Biochemist: The target is a DUF2541 domain-containing protein from Vibrionaceae: MRVLLTFFVIALTFSQPAFAKGWEHLAERRVTYKEDTDRVNINWFNRDIHQIRLKSKQGIINMDSITLHFRDGSKQVTNDLGILLKGKTSRAINVPRHQSRNLRRVTFKYKSVGNQKTDIAGITKRGIVEIQAKRR

The starting binder is an antibody Fv: VH: EVQLVESGAEVKKPGSSVKVSCKASGGTFSLYFISWVRQAPGQGLEWMGRILPILGFTRYAQKFQGRVTITADESTSTAYMELSSLRSEDTAVYYCARDDDDTPSSSLDYWGQGTTVTVSS VL: QSALTQPASVSGSLGQSVTISCTGTSSYNLDQQPVSWYQQHPGKAPNLMIYDDKRPSGVSNRFSGSKSGNTASLTISGLQAEDEADYYCSSEASSNRIVFGGGTKLTVL

This is the structural model for those sequences.
Amino acid sequence: MRVLLTFFVIALTFSQPAFAKGWEHLAERRVTYKEDTDRVNINWFNRDIHQIRLKSKQGIINMDSITLHFRDGSKQVTNDLGILLKGKTSRAINVPRHQSRNLRRVTFKYKSVGNQKTDIAGITKRGIVEIQAKRR
Amino acid sequence: EVQLVESGAEVKKPGSSVKVSCKASGGTFSLYFISWVRQAPGQGLEWMGRILPILGFTRYAQKFQGRVTITADESTSTAYMELSSLRSEDTAVYYCARDDDDTPSSSLDYWGQGTTVTVSS
Amino acid sequence: QSALTQPASVSGSLGQSVTISCTGTSSYNLDQQPVSWYQQHPGKAPNLMIYDDKRPSGVSNRFSGSKSGNTASLTISGLQAEDEADYYCSSEASSNRIVFGGGTKLTVL
């Protein structure tokens, strides 16, 4: 009695997610309803970062400030970033050309819009923020 | 479906104020910006400002800073725009508009029908 | 006046393609920002046609948006009579503030 095992090989092609051209994922952060400081450390190997932006993947984010920290000890503070709605991106923050390889850390002061009560009521959600970079 | 219905046309004298309302229905009112955009006769679109109702957070175009006040009443899902110290140049159609849930930027896909404000002596 | 510059008018014949440009300034660079496009027929509210190179549901695929450096472009292919309207670009000028271009009148010949 011969049992023929036929293997059906399904070739799955995966399309890459449709990203804005040139923007890369750096990090993702969960944002509390209380203002706090978050950070992303930048790998010094061959990172030539031209721009940084935030995307809200969930919730509404009240953005206070973003600070770029450079290897020479200098900083760039950007204020007045405003409110980031779900699914939206912040305006891009430029890294100065002479500092594009010197970015070592980005720090963020922000919070989710709402509170525990509005969360439980389903009115608001805690934020999930993606930090994105554009190189070269 | 999100709909925005504005208050009726107004005729005003110079130096007075006007307050236009924008009642939203469908969707979630408190979690999206409501913008106000005006258009003078034969002219382009001019953004005036916006509000996020859940916070009462506002931003105004610099040209209107000090003359415009935008407010919202969450209980009635209604936004208001008040423009003070009216001049003949303020004669325009005033639109309210809000963001679509699916757009990645500050883009406006739901618009009111427009409110004509005429400023004349 | 506008932070975004558009030509005052463009024209094209039925069935042709036209492109409407939107250029930022040195102080307001569109390369950093998404751009939206609106169509407005006389006496009507504006209608969103393009956001960040995408179309809202229900907008014809004859409308497409692109951006190169500081210039965004709206392309309308297969021109139809109803495409005759005013077209505005917009972007975010600063945190939660919008600017519009001066508008472009499209005439279909």

Where do they meet?

Structural biologist: Mostly on target loops, particularly D80 to N94. Heavy-chain residues cover target I60, I83, L85 and V113 and hydrogen-bond to K88, while the light chain meets target D80 to I83, R91 and N94. Numbering is sequential along each chain. All structures and binding effects here are predictions, not experimental findings.

Biochemist: Call the best design so far the baseline. Would light-chain N96W hurt its grip?

Structural biologist: Yes, predicted binding is far weaker. This CDR-L3 asparagine nestles against target G82 and I83 and hydrogen-bonds to the I83 backbone. Tryptophan may be unable to reproduce that fit, but the design gives no reliable pose to inspect.

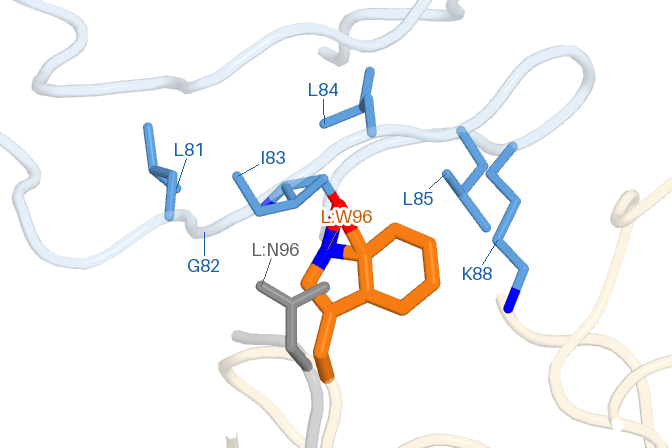
Light-chain N96W, old side chain gray and new orange, with target G82, I83 and their neighbours in blue. Each close-up shows one of several predicted models, with close polar atoms joined by dashes; some don't hold up in repeat predictions, and the text doesn't count them.

Biochemist: Does light-chain Q33Y make a better or a worse binder?

Structural biologist: A better one by prediction, so it becomes the baseline. Both CDR-L1 side chains rest against target R91, but an aromatic ring may suit arginine's flat, charged end better. Light-chain D31 gains a hydrogen bond to target Q51, as do light-chain S94 and S95 to target D80. Some contacts go, including heavy-chain R59's salt bridge with target D80.

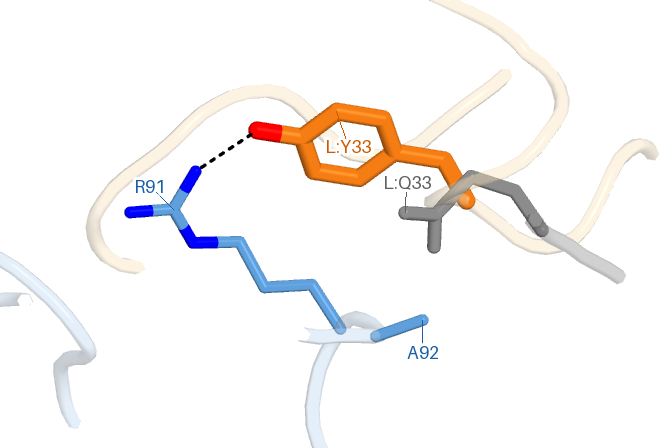
Light-chain Q33Y with target R91 and A92.

Biochemist: Should a design with heavy-chain F33W and light-chain D31N bind worse than the baseline?

Structural biologist: Yes, it is expected to. Tryptophan keeps phenylalanine's contacts with target I83 and L85. Asparagine keeps the backbone hydrogen bond to target Q51, but its side chain bonds to target N94 instead of Q51. Either mutation could be responsible.

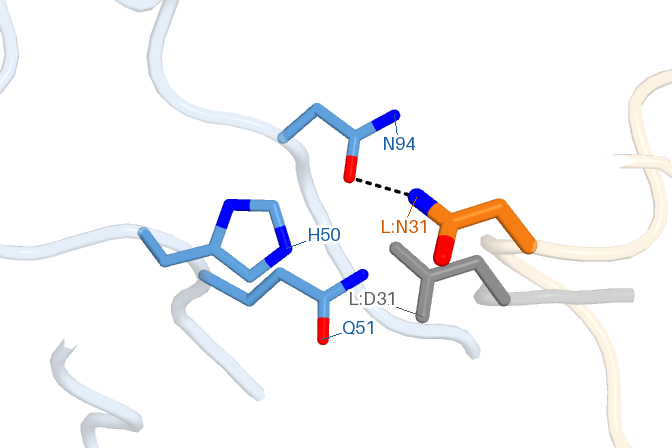
Light-chain D31N with target H50, Q51 and N94.

Biochemist: Is it true that heavy-chain S105D binds more poorly?

Structural biologist: No, computed binding is comparable, and the baseline stays. The CDR-H3 serine only grazes target L85 and K88. Aspartate grazes K88 without forming a salt bridge, so the opposite charge apparently adds little.

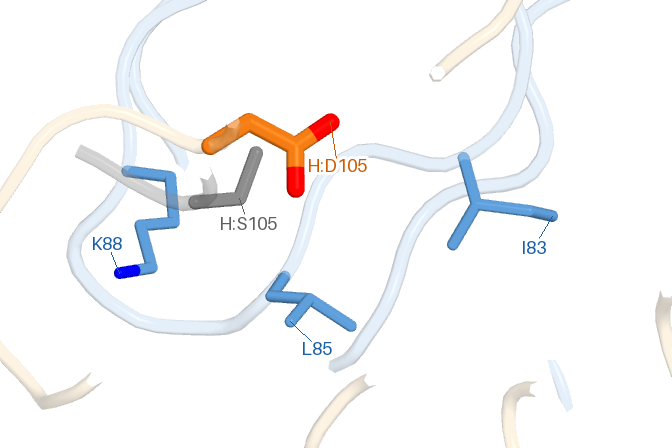
Heavy-chain S105D with target I83, L85 and K88.

Biochemist: Would heavy-chain D102E with light-chain Q32L loosen the hold?

Structural biologist: No, predicted binding holds steady, and neither is carried forward. Either acid merely brushes target K88. Leucine loses glutamine's side-chain hydrogen bond to the target A92 backbone, but keeps the bond between backbones and lies against A92 as well as N94, which may compensate.

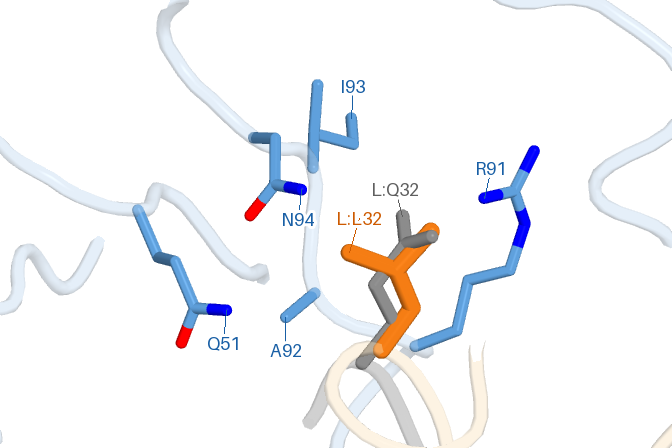
Light-chain Q32L with target Q51 and R91 to N94.

Biochemist: Is light-chain Q32Y better or worse?

Structural biologist: Far worse, in the model. Tyrosine keeps the backbone pairing with target A92, but its side chain hydrogen-bonds to N94 instead. Hydrogen bonds from light-chain D31 to target Q51 and from light-chain S94 to target D80 disappear, suggesting that the ring disturbs the light chain's seating.

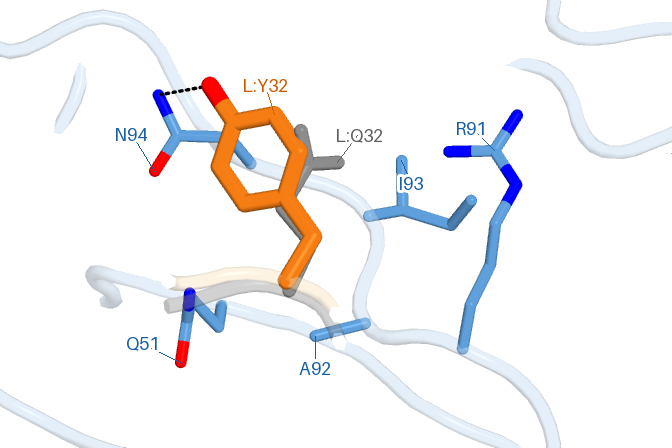
Light-chain Q32Y with target Q51 and R91 to N94.

Biochemist: In deciding what to keep, should we expect weaker binding from heavy-chain D99M with D101M?

Structural biologist: Yes, the prediction is far weaker. Heavy-chain D99 forms a salt bridge with target K88, while D101 skims target K86 to K88. Removing both acids near these lysines plausibly costs attraction, but there is no trustworthy pose, and the mutations cannot be separated.

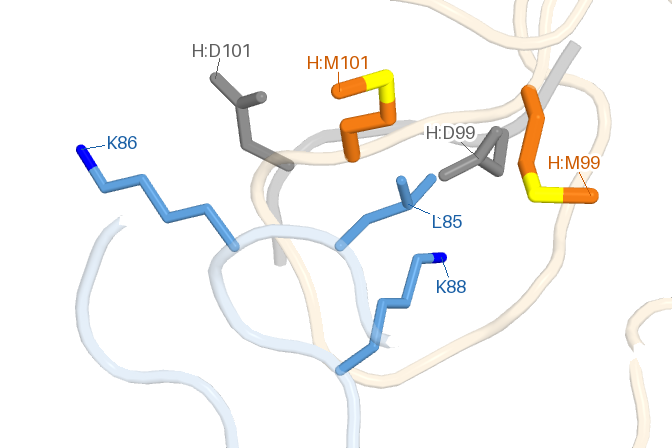
Heavy-chain D99M and D101M with target L85, K86 and K88.

Biochemist: A colleague thinks light-chain N96S binds more poorly. Does it?

Structural biologist: Yes, much more poorly by prediction, again without a dependable pose. Serine may be too short to match asparagine's fit against target G82 and I83 and its bond to the I83 backbone. With both smaller and larger replacements faring badly, asparagine's particular geometry seems to matter.

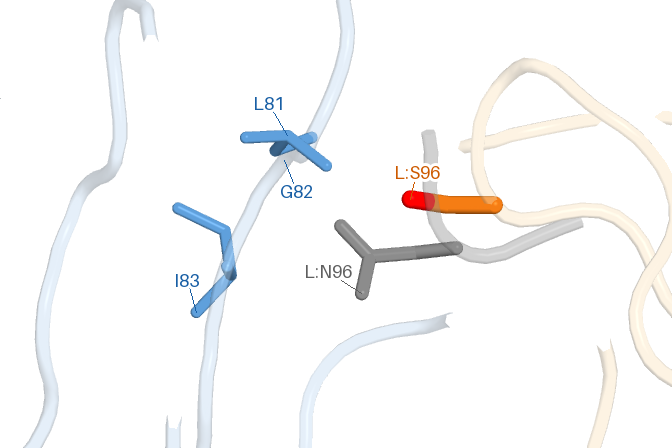
Light-chain N96S with target L81, G82 and I83.

Biochemist: Would light-chain S95V hurt the grip?

Structural biologist: Yes, it weakens modelled binding. Serine hydrogen-bonds to target D80 through both backbone and side chain. Valine touches target D80, L81 and G82 but makes neither bond, and light-chain S94 loses its bond to D80 too. Nonpolar contact seems a poor substitute beside this carboxylate.

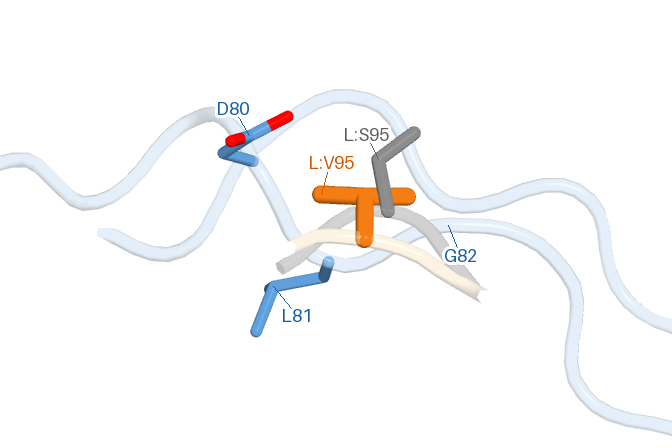
Light-chain S95V with target D80, L81 and G82.

Biochemist: Does light-chain Y33R improve the binder or worsen it?

Structural biologist: It is predicted to be far worse. Tyrosine leans on target R91, whereas arginine finds no lasting contact, perhaps because like charges repel. Light-chain Q32 also loses its hydrogen bonds to target A92, and light-chain D31 loses one to target Q51.

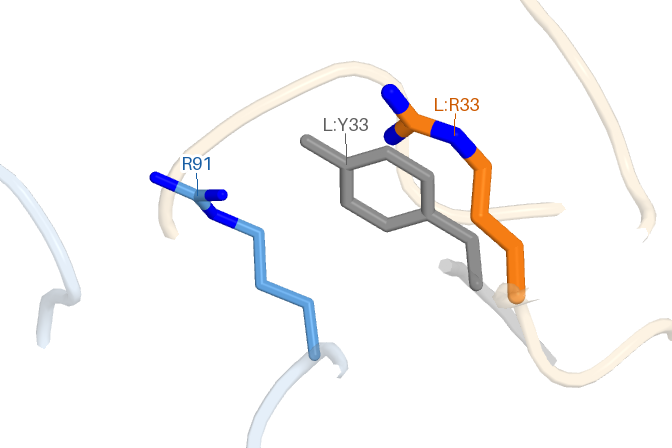
Light-chain Y33R with target R91.

Biochemist: Should heavy-chain L31S with light-chain Q32R fall below the baseline?

Structural biologist: Yes, computed binding is worse. Leucine sits against target I60, which serine hardly reaches. Arginine keeps the backbone pairing with target A92, but loses glutamine's side-chain bond and brings positive charge near target R91. Both are plausible costs.

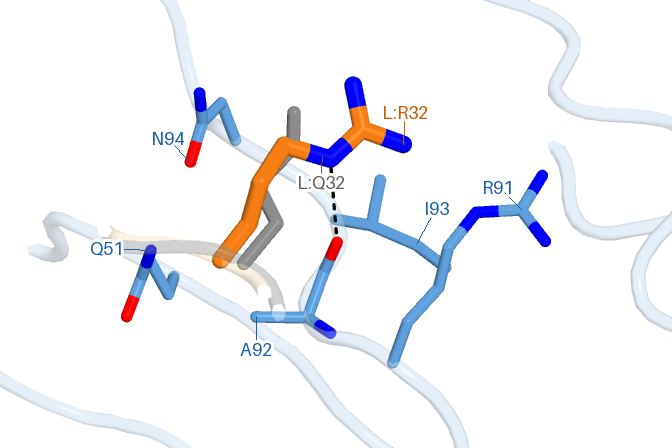
Light-chain Q32R with target Q51 and R91 to N94.

Biochemist: Is it true that heavy-chain I54Y with D99Y binds less well?

Structural biologist: Yes, according to the prediction. Heavy-chain position 54 swaps faint contacts with target V113, I123 and T124 for one with G114. Heavy-chain Y99 lies against target L85 and K88 but cannot form aspartate's salt bridge. That loss may contribute, though other contacts shift too, including a restored salt bridge between heavy-chain R59 and target D80.

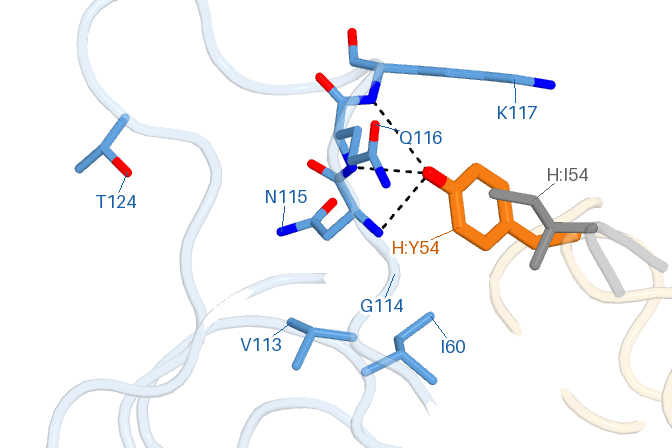
Heavy-chain I54Y with target I60, V113 to K117, and T124.

Biochemist: Would heavy-chain F33M weaken the hold?

Structural biologist: Yes, the predicted loss is large. This CDR-H1 phenylalanine spans target I83 and L85, while methionine reaches only I83. The hydrogen bond from light-chain S94 to target D80 also goes. A broad ring probably covers this hydrophobic patch better than a flexible chain.

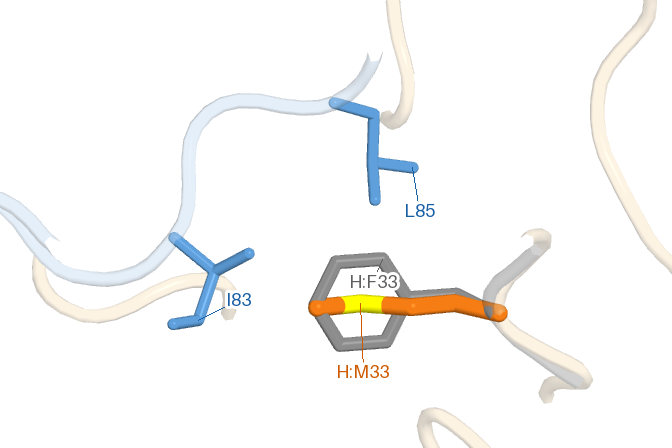
Heavy-chain F33M with target I83 and L85.

Biochemist: Does heavy-chain D101Y give a better or a worse binder?

Structural biologist: A worse one, as modelled. Aspartate skims target K86, G87 and K88, and tyrosine only K88. Such faint contacts explain little, though longer-range attraction to the lysines may be lost.

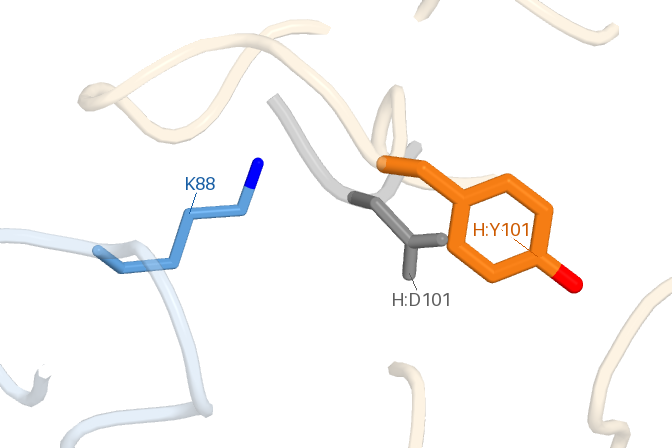
Heavy-chain D101Y with target K88.

Biochemist: Should we expect light-chain P34Q to bind worse than the baseline?

Structural biologist: No, it is predicted to bind better, and it joins light-chain Q33Y in the baseline. Proline has no consistent target contact, whereas glutamine hydrogen-bonds to target T89. That bond may explain the gain, and removing proline could also let CDR-L1 adjust.

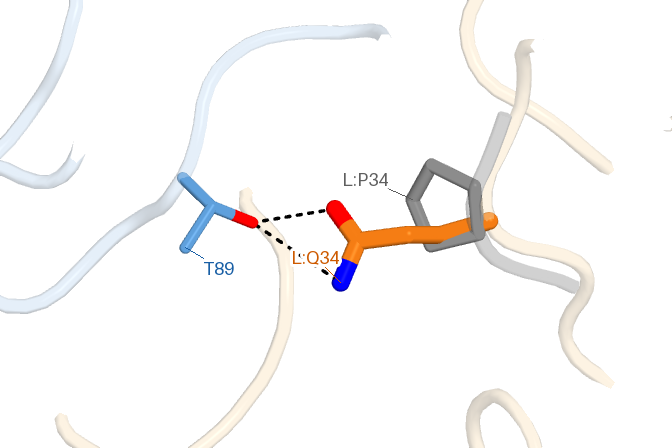
Light-chain P34Q with target T89.

Biochemist: My colleague expects heavy-chain I54S to bind more poorly. Do you agree?

Structural biologist: Yes, predicted binding falls. Isoleucine brushes target V113, I123 and T124, while serine only brushes I60. Heavy-chain L52 also replaces heavy-chain L31 against target I60, so isoleucine may help position the neighbouring hydrophobic side chains.

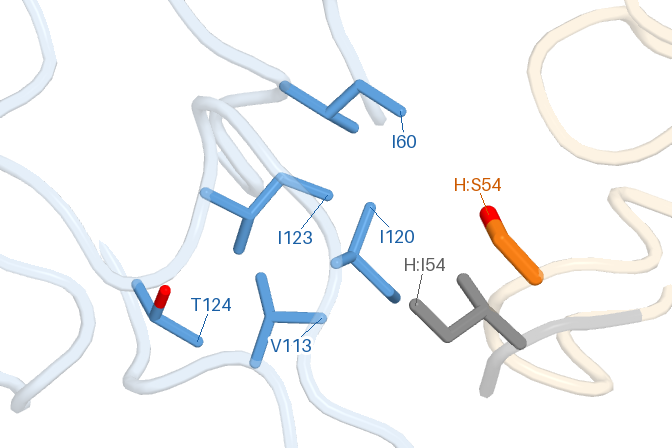
Heavy-chain I54S with target I60, V113, I120, I123 and T124.

Biochemist: Would heavy-chain F57V with D100W hurt the grip?

Structural biologist: No, modelled binding improves, and both enter the baseline. Valine meets target I83 as phenylalanine does, and tryptophan keeps the backbone hydrogen bond to target K88, which needs no acidic side chain. Light-chain S95 loses some contact with target D80. These contacts do not explain the gain, and neither mutation can take sole credit.

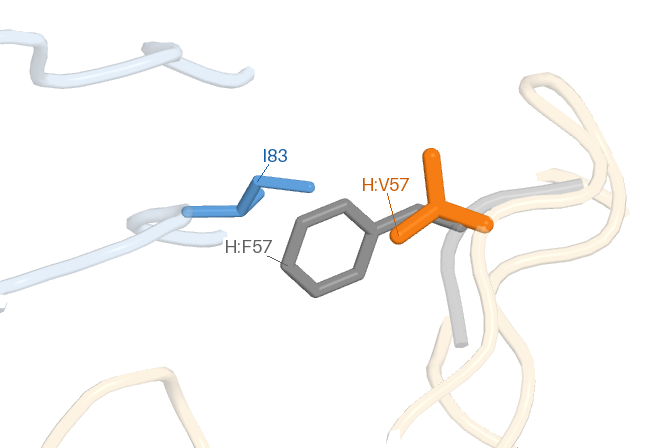
Heavy-chain F57V with target I83.

Biochemist: Which design is best overall?

Structural biologist: The one combining light-chain Q33Y and P34Q with heavy-chain F57V and D100W: VH: EVQLVESGAEVKKPGSSVKVSCKASGGTFSLYFISWVRQAPGQGLEWMGRILPILGVTRYAQKFQGRVTITADESTSTAYMELSSLRSEDTAVYYCARDWDDTPSSSLDYWGQGTTVTVSS VL: QSALTQPASVSGSLGQSVTISCTGTSSYNLDQYQVSWYQQHPGKAPNLMIYDDKRPSGVSNRFSGSKSGNTASLTISGLQAEDEADYYCSSEASSNRIVFGGGTKLTVL

It is predicted to bind far better than the start, and its interface is modelled with confidence.

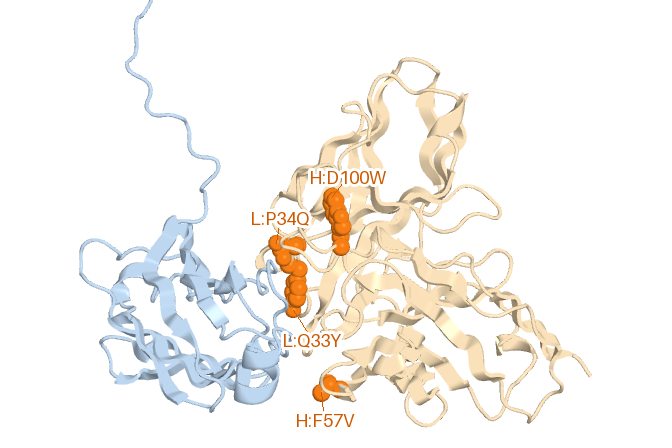
The final complex, target pale blue and binder pale orange, with side chains that differ from the start as orange spheres.

Biochemist: What does this target want from a binder?

Structural biologist: The predictions favor hydrophobic cover flanked by well-placed polar groups. Heavy-chain F33, L52 and V57 cover the target's I83 and L85 patch, with phenylalanine preferred to methionine at 33. Heavy-chain L31 and L55 meet target I60 and V113, with isoleucine favored at heavy-chain 54. Around target K88, they favor backbone hydrogen bonds from CDR-H3 and keeping heavy-chain D101, and probably D99, which changes only in paired mutations.

On the light chain, they favor asparagine at 96 for the target I83 backbone, serine at 95 beside target D80, and tyrosine at 33 against target R91. Light-chain 32 pairs with the target A92 backbone and suits glutamine or, apparently, leucine. Glutamine beats proline at light-chain 34, although its bond to target T89 is not among the final model's main contacts.

They argue against positive charge near target R91, tyrosine at light-chain 32, stripping acids from beside target K88, and giving up the hydrogen bonds of light-chain S95 and N96.